# A nanobody against a Bacteroidota SRPBCC family protein

The surface this nanobody covers is a mostly nonpolar helical stretch and the adjoining loops and strands of its target, an SRPBCC family protein from Bacteroidota. Every structure and change in binding described here is computed, not measured.

Target: MLKVESKIGTVRRSSTELFELLSNFENFIAYIPQDQVKDLWIEKDRCSFTVEGQKMEIVIIDKEPQNFIKFGSGEVSPFKFFFWIQMKEVDSYTTKIKLTMHLDIPLMAQPFVKGKLEKALNEMMERLSSM

Starting nanobody: QVQLQESGGGLVQAGGSLRLSCAASGNITSSDILGWYRQAPGKEREFVAGILGSRTAYADSVKGRFTISRDNAKNTVYLQMNSLKPEDTAVYYCAALGNYPPILYWGQGTQVTVSS

Predicted complex (target, then binder):
Amino acid sequence: MLKVESKIGTVRRSSTELFELLSNFENFIAYIPQDQVKDLWIEKDRCSFTVEGQKMEIVIIDKEPQNFIKFGSGEVSPFKFFFWIQMKEVDSYTTKIKLTMHLDIPLMAQPFVKGKLEKALNEMMERLSSM
Amino acid sequence: QVQLQESGGGLVQAGGSLRLSCAASGNITSSDILGWYRQAPGKEREFVAGILGSRTAYADSVKGRFTISRDNAKNTVYLQMNSLKPEDTAVYYCAALGNYPPILYWGQGTQVTVSS
């Protein structure tokens, strides 16, 4: 698997608040680019949609309050992946986070995808840090 | 559907050179990844080199000795193998990875044998 981590980021929220916000897909409805996806279905622990004719599914498969949330690809996605949000509270108003992606793609593709994936994770980190 | 046909394999002395070719046909564009894998006897198939547009990538064991290139007009990918070593002996497979779905296609393979 291709393995990529973000830089460690800092969010001005408690780990309790972050966990509650990030462990429920319903909190992300406003951030989904609805003109770019079809067949959007959102549950607390699961999200599915179609993008460019490809059905995708993201499922929360493990979580520990105030510590981490683990996401998986579900059954319908075209490739297997895992994604983690790891949290460590440093004080009542500040939490450090790290994002990790494991992506099951052919070795031939990995050198060409790694840089884009690293950039995407760090951009996601920047957005989370501005919460 | 993608079809891949390798050529250019053979027997060469250590230190020598060979150029492999792979003609690609079917639903293949410059946005698809083309590349080479190899399989030595008793070993797993391993990545050698890949090309996506103008971008190239190489396994560490071949960097500086092998060069991948692509002729878009002929839809053909090449592997120039220089400074060959006996450990480069393998069946070399051309490979293509389509964008959608991301399926890996294989050629039939061409034998490269490097004698000491």

Numbering runs sequentially along each chain, without an antibody scheme. Each round mutates the incumbent, the best nanobody so far.

## The target helix and the CDR3 edge

What comes of G35A/L52I/A57Y/L97G? Binder Gly35 grazes target Met108, while Leu52 rests on target Phe112, Ala57 on Pro111 and Phe112, and Leu97 on Pro106. Predicted affinity is far lower, and no reliable pose emerges. Tyrosine may crowd the helix while glycine removes a nonpolar contact, but the four effects cannot be separated.

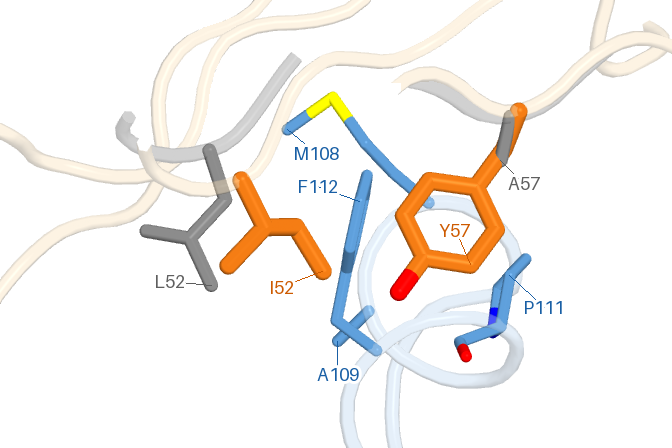
A57Y and L52I are overlaid near Met108, Pro111 and Phe112, with old side chains gray, new ones orange and target residues blue. These views use one predicted model apiece and draw its polar contacts as dashes; the text follows the consensus of the predictions, so the two can differ.

How does A57I/Y100T fare? Binder Ala57 sits against the target helix, and Tyr100 both packs against and hydrogen-bonds to target Gln54. The modelled interaction gets much weaker. With no trustworthy pose, one can only suspect that isoleucine is too bulky or threonine too short.

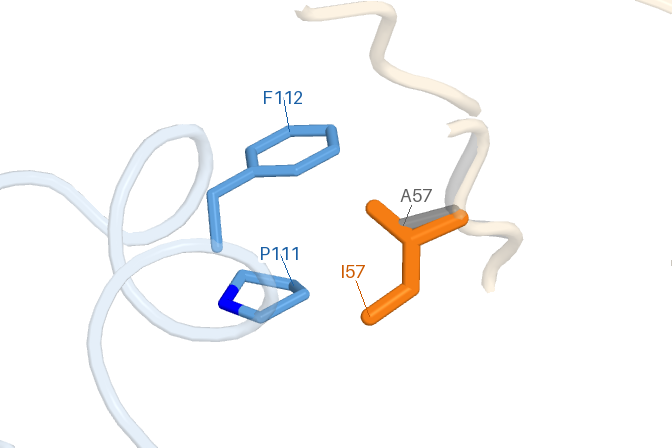
A57I is overlaid beside target Pro111 and Phe112.

What about Y100R/P102F, both in CDR3? Binder Tyr100 holds target Gln54, whereas Pro102 has no lasting contact. Predicted affinity is higher, and this variant becomes the incumbent. Arg100 hydrogen-bonds to the backbone of target Glu52, and Phe102 lies on target Ile105 and Pro106. Covering that nonpolar loop with a ring plausibly helps, though either mutation could contribute.

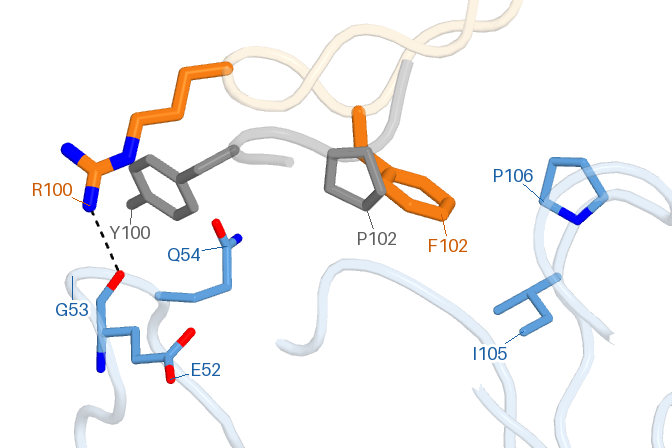
P102F and Y100R appear with target Glu52, Gln54, Ile105 and Pro106.

Where does G50S/G98K/R100Y lead? Binder Gly50 only brushes target Phe112, Gly98 has no regular partner, and Arg100 bonds to the target's Glu52 backbone. The modelled interaction gets stronger, so all three are carried forward. Ser50 hydrogen-bonds to the backbone of target Met108 and packs against Met108 and Phe112, and binder Leu97 now reaches Met108 too. Tyr100 rests on target Glu52 and Gln54, while Lys98 finds no partner. Serine seems a good fit, being small yet able to bond to the helix backbone.

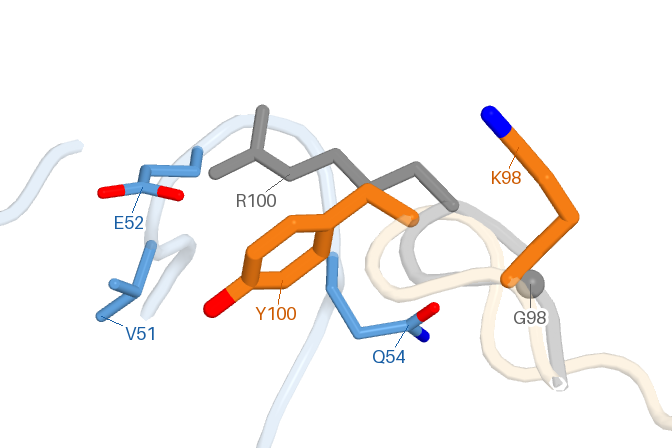
R100Y and G98K are overlaid near target Val51, Glu52 and Gln54.

Does I33V/T56I/F102Y make a difference? Binder Ile33 touches target Met108, Ala109 and Phe112, Thr56 skims Phe112, and Phe102 now covers Phe79, Ile105 and Pro106. Predicted affinity is about the same, and the incumbent stays. Val33 gives up Ala109, Ile56 remains marginal, Tyr102 settles on target Pro78 and Phe79, and binder Leu97 loses Met108. A slightly smaller branched residue and another aromatic ring appear tolerable, at least together.

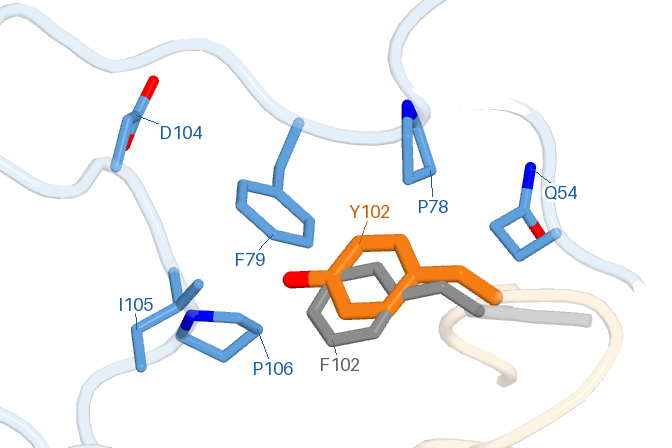
F102Y is shown among target Pro78, Phe79, Ile105 and Pro106.

## CDR2 and the target loops

What happens with I51F/A57W? Binder Ile51 hardly meets target Phe112, while Ala57 fits against both Pro111 and Phe112. The modelled interaction gets far weaker. Phe51 adds no real contact, and Trp57 keeps only Pro111. The space beside the helix probably suits a methyl group better than a double ring, although Phe51 might also disturb the nanobody's own packing.

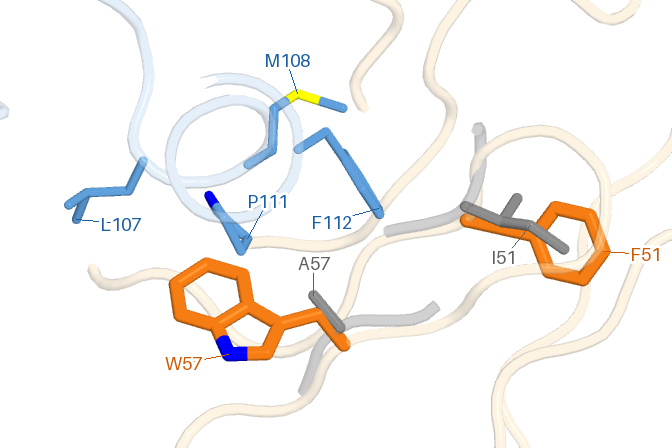
A57W and I51F appear with target Leu107, Met108, Pro111 and Phe112.

And S31D/S50G/F102S? Binder Ser31 has no stable contact, Ser50 bonds to the target helix, and Phe102 covers the target loops. Predicted affinity comes out lower. Asp31 and Ser102 make no lasting contact, and Gly50 cannot supply the hydrogen bond. Binder Phe47 gains target Pro111 and Leu97 trades Met108 for Ala109, but this apparently does not make up for the missing hydroxyl and ring.

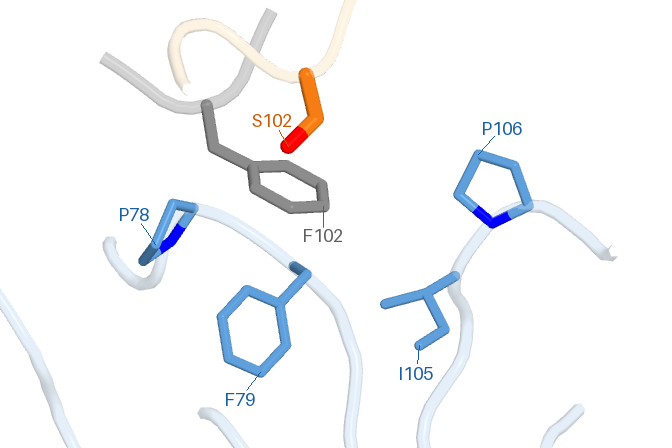
F102S is shown beside target Pro78, Phe79, Ile105 and Pro106.

What does S31N/R55S/N99K/I103E do? Of the four binder residues, only Arg55 steadily touches the target, lying on Phe112 close to the positively charged Lys116. The modelled interaction gets stronger, making this the new incumbent. Ser55 keeps the Phe112 contact, the other three still have no partner, and binder Tyr100 extends to target Val51. Relief of charge repulsion is a reasonable explanation, though R55S is not tested alone.

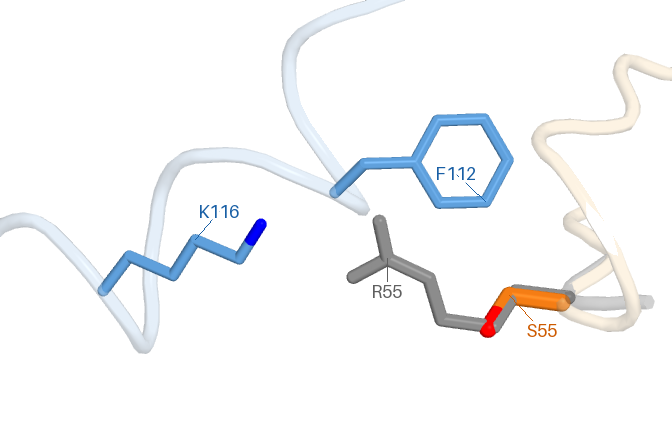
R55S is shown with target Phe112 and Lys116.

How does the design respond to L52S/P101G/F102I/L104P? Binder Leu52 leans on target Phe112, Pro101 grazes Gln54, and Leu104 touches Pro106. Binder Phe102 now spans target Pro78, Phe79, Ile105 and Pro106, its backbone hydrogen-bonded to Gln54. Predicted affinity is much lower. Ser52 retains Phe112 and Pro104 adds Met108, but Gly101 loses touch, Ile102 keeps only Pro78, and Tyr100 leaves target Val51 and Glu52. Removing the ring and moving a proline may reshape CDR3.

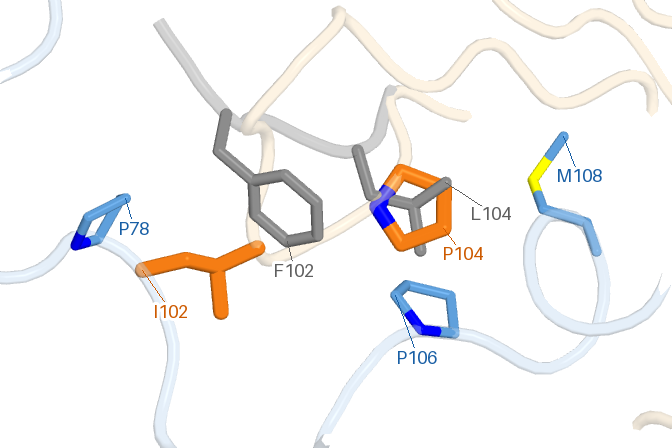
F102I and L104P are overlaid near target Pro78, Pro106 and Met108.

## The target strand and the helix face

What follows from A57I/A96V/Y100N? Binder Ala57 contacts target Pro111 and Phe112, Ala96 skims Met108, and Tyr100 lies across Val51, Glu52 and Gln54. The modelled interaction gets weaker. Ile57 keeps both partners, but Val96 has none and binder Ser50 loses Phe112. Asn100 touches target Gln54 and bonds to the Glu52 backbone, and binder Lys99 forms a salt bridge with Glu52. These exposed polar links may be worth less than the packing given up.

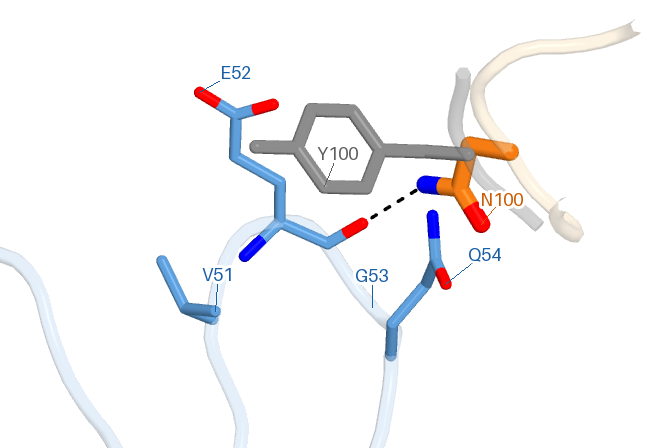
Y100N is shown with target Val51, Glu52 and Gln54.

What is the effect of I33L/L52P/Y100R/F102L? Binder Ile33 and Leu52 pack against the target helix, Tyr100 against the Val51 to Gln54 segment, and Phe102 against the loops. Predicted affinity is far lower, with no dependable pose. Arg100 has already appeared in an improved design, so it is unlikely to be the whole cause. Proline could distort CDR2, and leucine lacks phenylalanine's broad, flat face.

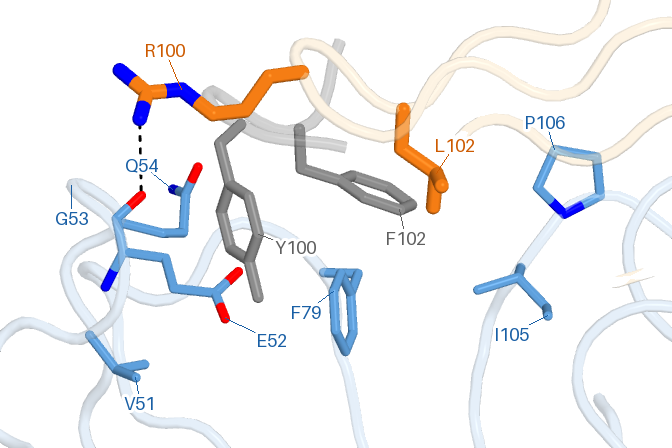
F102L and Y100R appear near target Glu52, Gln54, Phe79, Ile105 and Pro106.

How do the aromatic mutations I33W/S50F/L97F turn out? Binder Ile33, Ser50 and Leu97 all touch target Met108, and Ser50 also bonds to its backbone. The modelled interaction gets much weaker, and no convincing placement is found. Three large rings probably overfill the space around the methionine, and phenylalanine cannot replace serine's hydrogen bond.

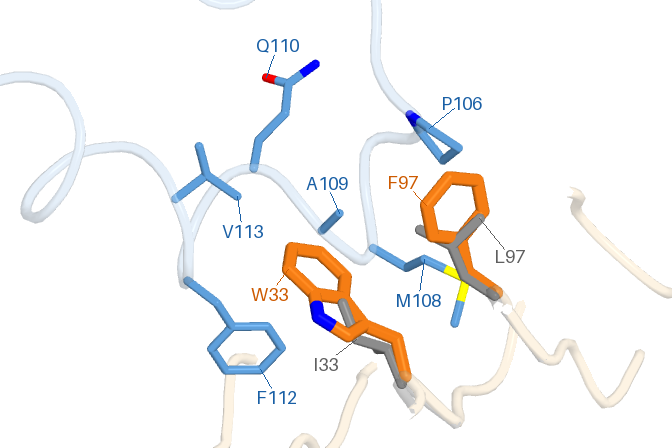
I33W and L97F are overlaid around target Pro106, Met108, Ala109 and Phe112.

## CDR2 and the CDR3 tip

What results from T56F/F102V? Binder Thr56 is at the fringe of target Phe112, while Phe102 touches four target loop residues and bonds to Gln54. Predicted affinity is lower. Phe56 stays at the fringe. Val102 keeps Pro78 and Phe79 but loses Ile105, Pro106 and the hydrogen bond, and binder Tyr100 slips off target Val51. Valine seems too short to bridge both loops.

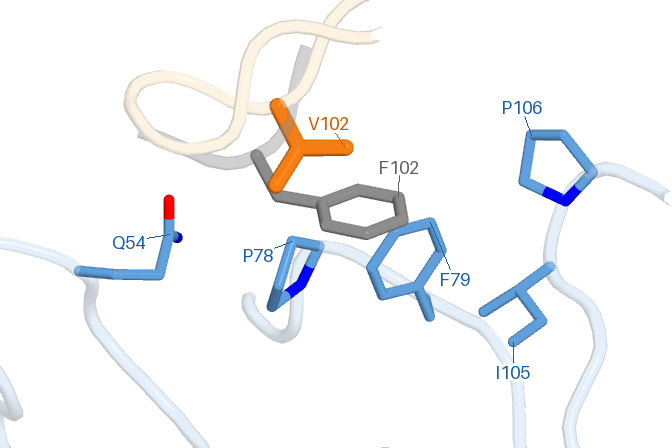
F102V is shown among target Gln54, Pro78, Phe79, Ile105 and Pro106.

What about S50G/S54T/S55R/E103D? Binder Ser50 bonds to target Met108 and Ser55 touches Phe112, while binder Ser54 and Glu103 have no regular partners. Here the modelled interaction gets weaker. Thr54 and Asp103 remain unengaged, and Gly50 loses the hydrogen bond, although Arg55 makes one to the target's Phe112 backbone. Binder Leu97 gains target Ala109, but Phe47 loses Leu107 and Tyr100 loses Val51 and Glu52. Removing Ser50's hydroxyl and restoring a positive charge may both cost something.

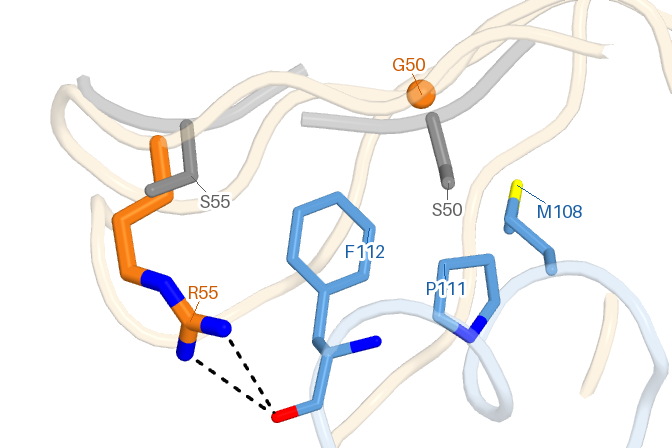
S50G and S55R appear with target Met108, Pro111 and Phe112.

Does L34M/I51D/T56G matter? Binder Leu34 just brushes target Met108, as Ile51 and Thr56 do Phe112. Predicted affinity is much lower. The nanobody takes a different pose, with Met34 grazing Phe112 and neither Asp51 nor Gly56 in steady contact. Such faint contacts do not explain the drop. Position 51 usually faces into a nanobody's fold, where a charge could unsettle CDR2.

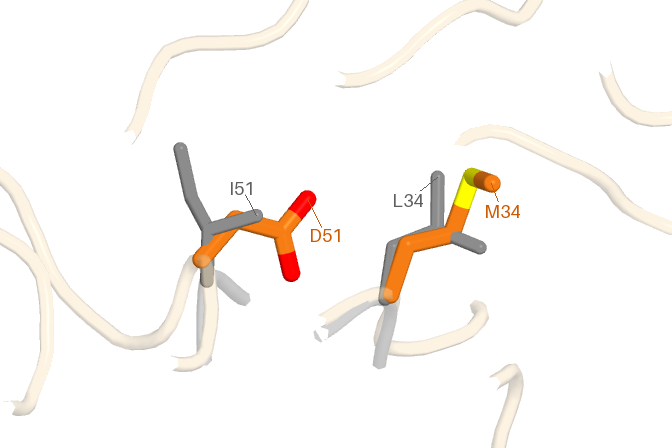
L34M and I51D are overlaid, with no target residue near enough to draw.

How does S50G/S55R/K99N/F102G play out? Binder Ser50 and Ser55 meet the target helix, Lys99 has no stable partner, and Phe102 spans the loops. The modelled interaction gets far weaker. Arg55 again bonds to the target's Phe112 backbone and binder Pro101 picks up Phe79, but Asn99 is unengaged and both glycines make only glancing contact. Binder Leu97 loses target Met108, and Tyr100 loses Val51 and Glu52. Stripping side chains from the helix and loop contacts together probably accounts for much of the loss.

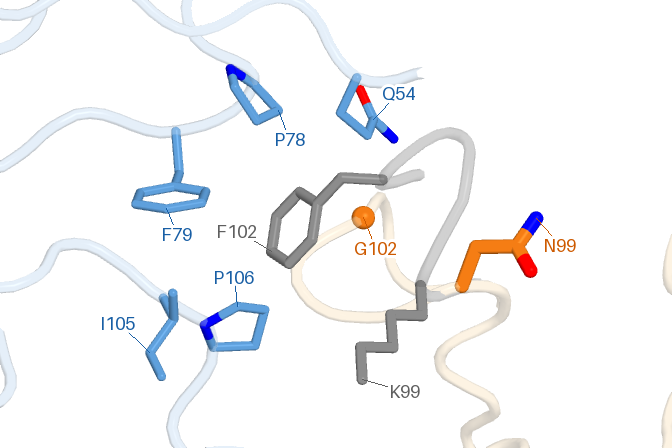
F102G and K99N appear near target Gln54, Pro78, Phe79, Ile105 and Pro106.

## The whole interface

The best design is the incumbent from round eight, which differs from the start by S31N/G50S/R55S/G98K/N99K/P102F/I103E. Its predicted affinity is far higher than the starting nanobody's, and its modelled interface is moderately confident.

Final nanobody: QVQLQESGGGLVQAGGSLRLSCAASGNITSNDILGWYRQAPGKEREFVASILGSSTAYADSVKGRFTISRDNAKNTVYLQMNSLKPEDTAVYYCAALKKYPFELYWGQGTQVTVSS

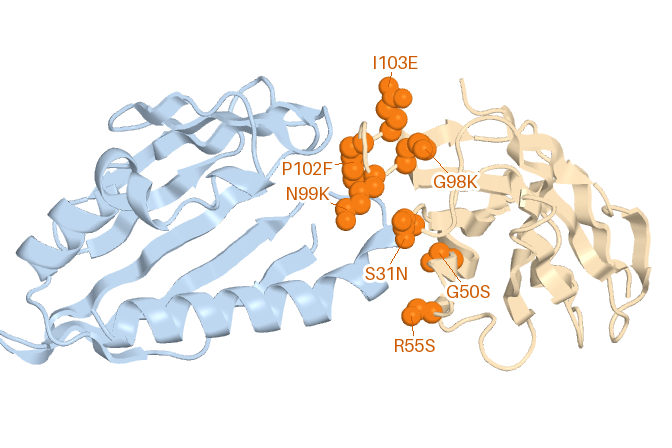
The final complex shows the target in pale blue and the binder in pale orange, with side chains that differ from the start as orange spheres.

What does this target want from a binder? The predictions favor a close, mostly nonpolar fit around target Met108, supplied by binder Ile33, Tyr37, Phe47, Ala95 and Leu97, with Tyr37 and a small Ser50 hydrogen-bonding to its backbone. Target Phe112 is met by binder Leu52, a compact Ala57 and an uncharged Ser55, which avoids a like charge near target Lys116.

In CDR3, they favor an aromatic ring at binder position 102 for the target loops bearing Pro78, Phe79, Ile105 and Pro106, with tyrosine a possible alternative to phenylalanine. Binder Tyr100 covers target Val51, Glu52 and Gln54, and Leu104 rests on Pro106.

Because mutations come in groups, each preference is an inference. The predictions argue against bulk at binder position 57, large rings around target Met108, glycine at binder position 50, a charge at binder position 51, and small or aliphatic replacements for binder Phe102.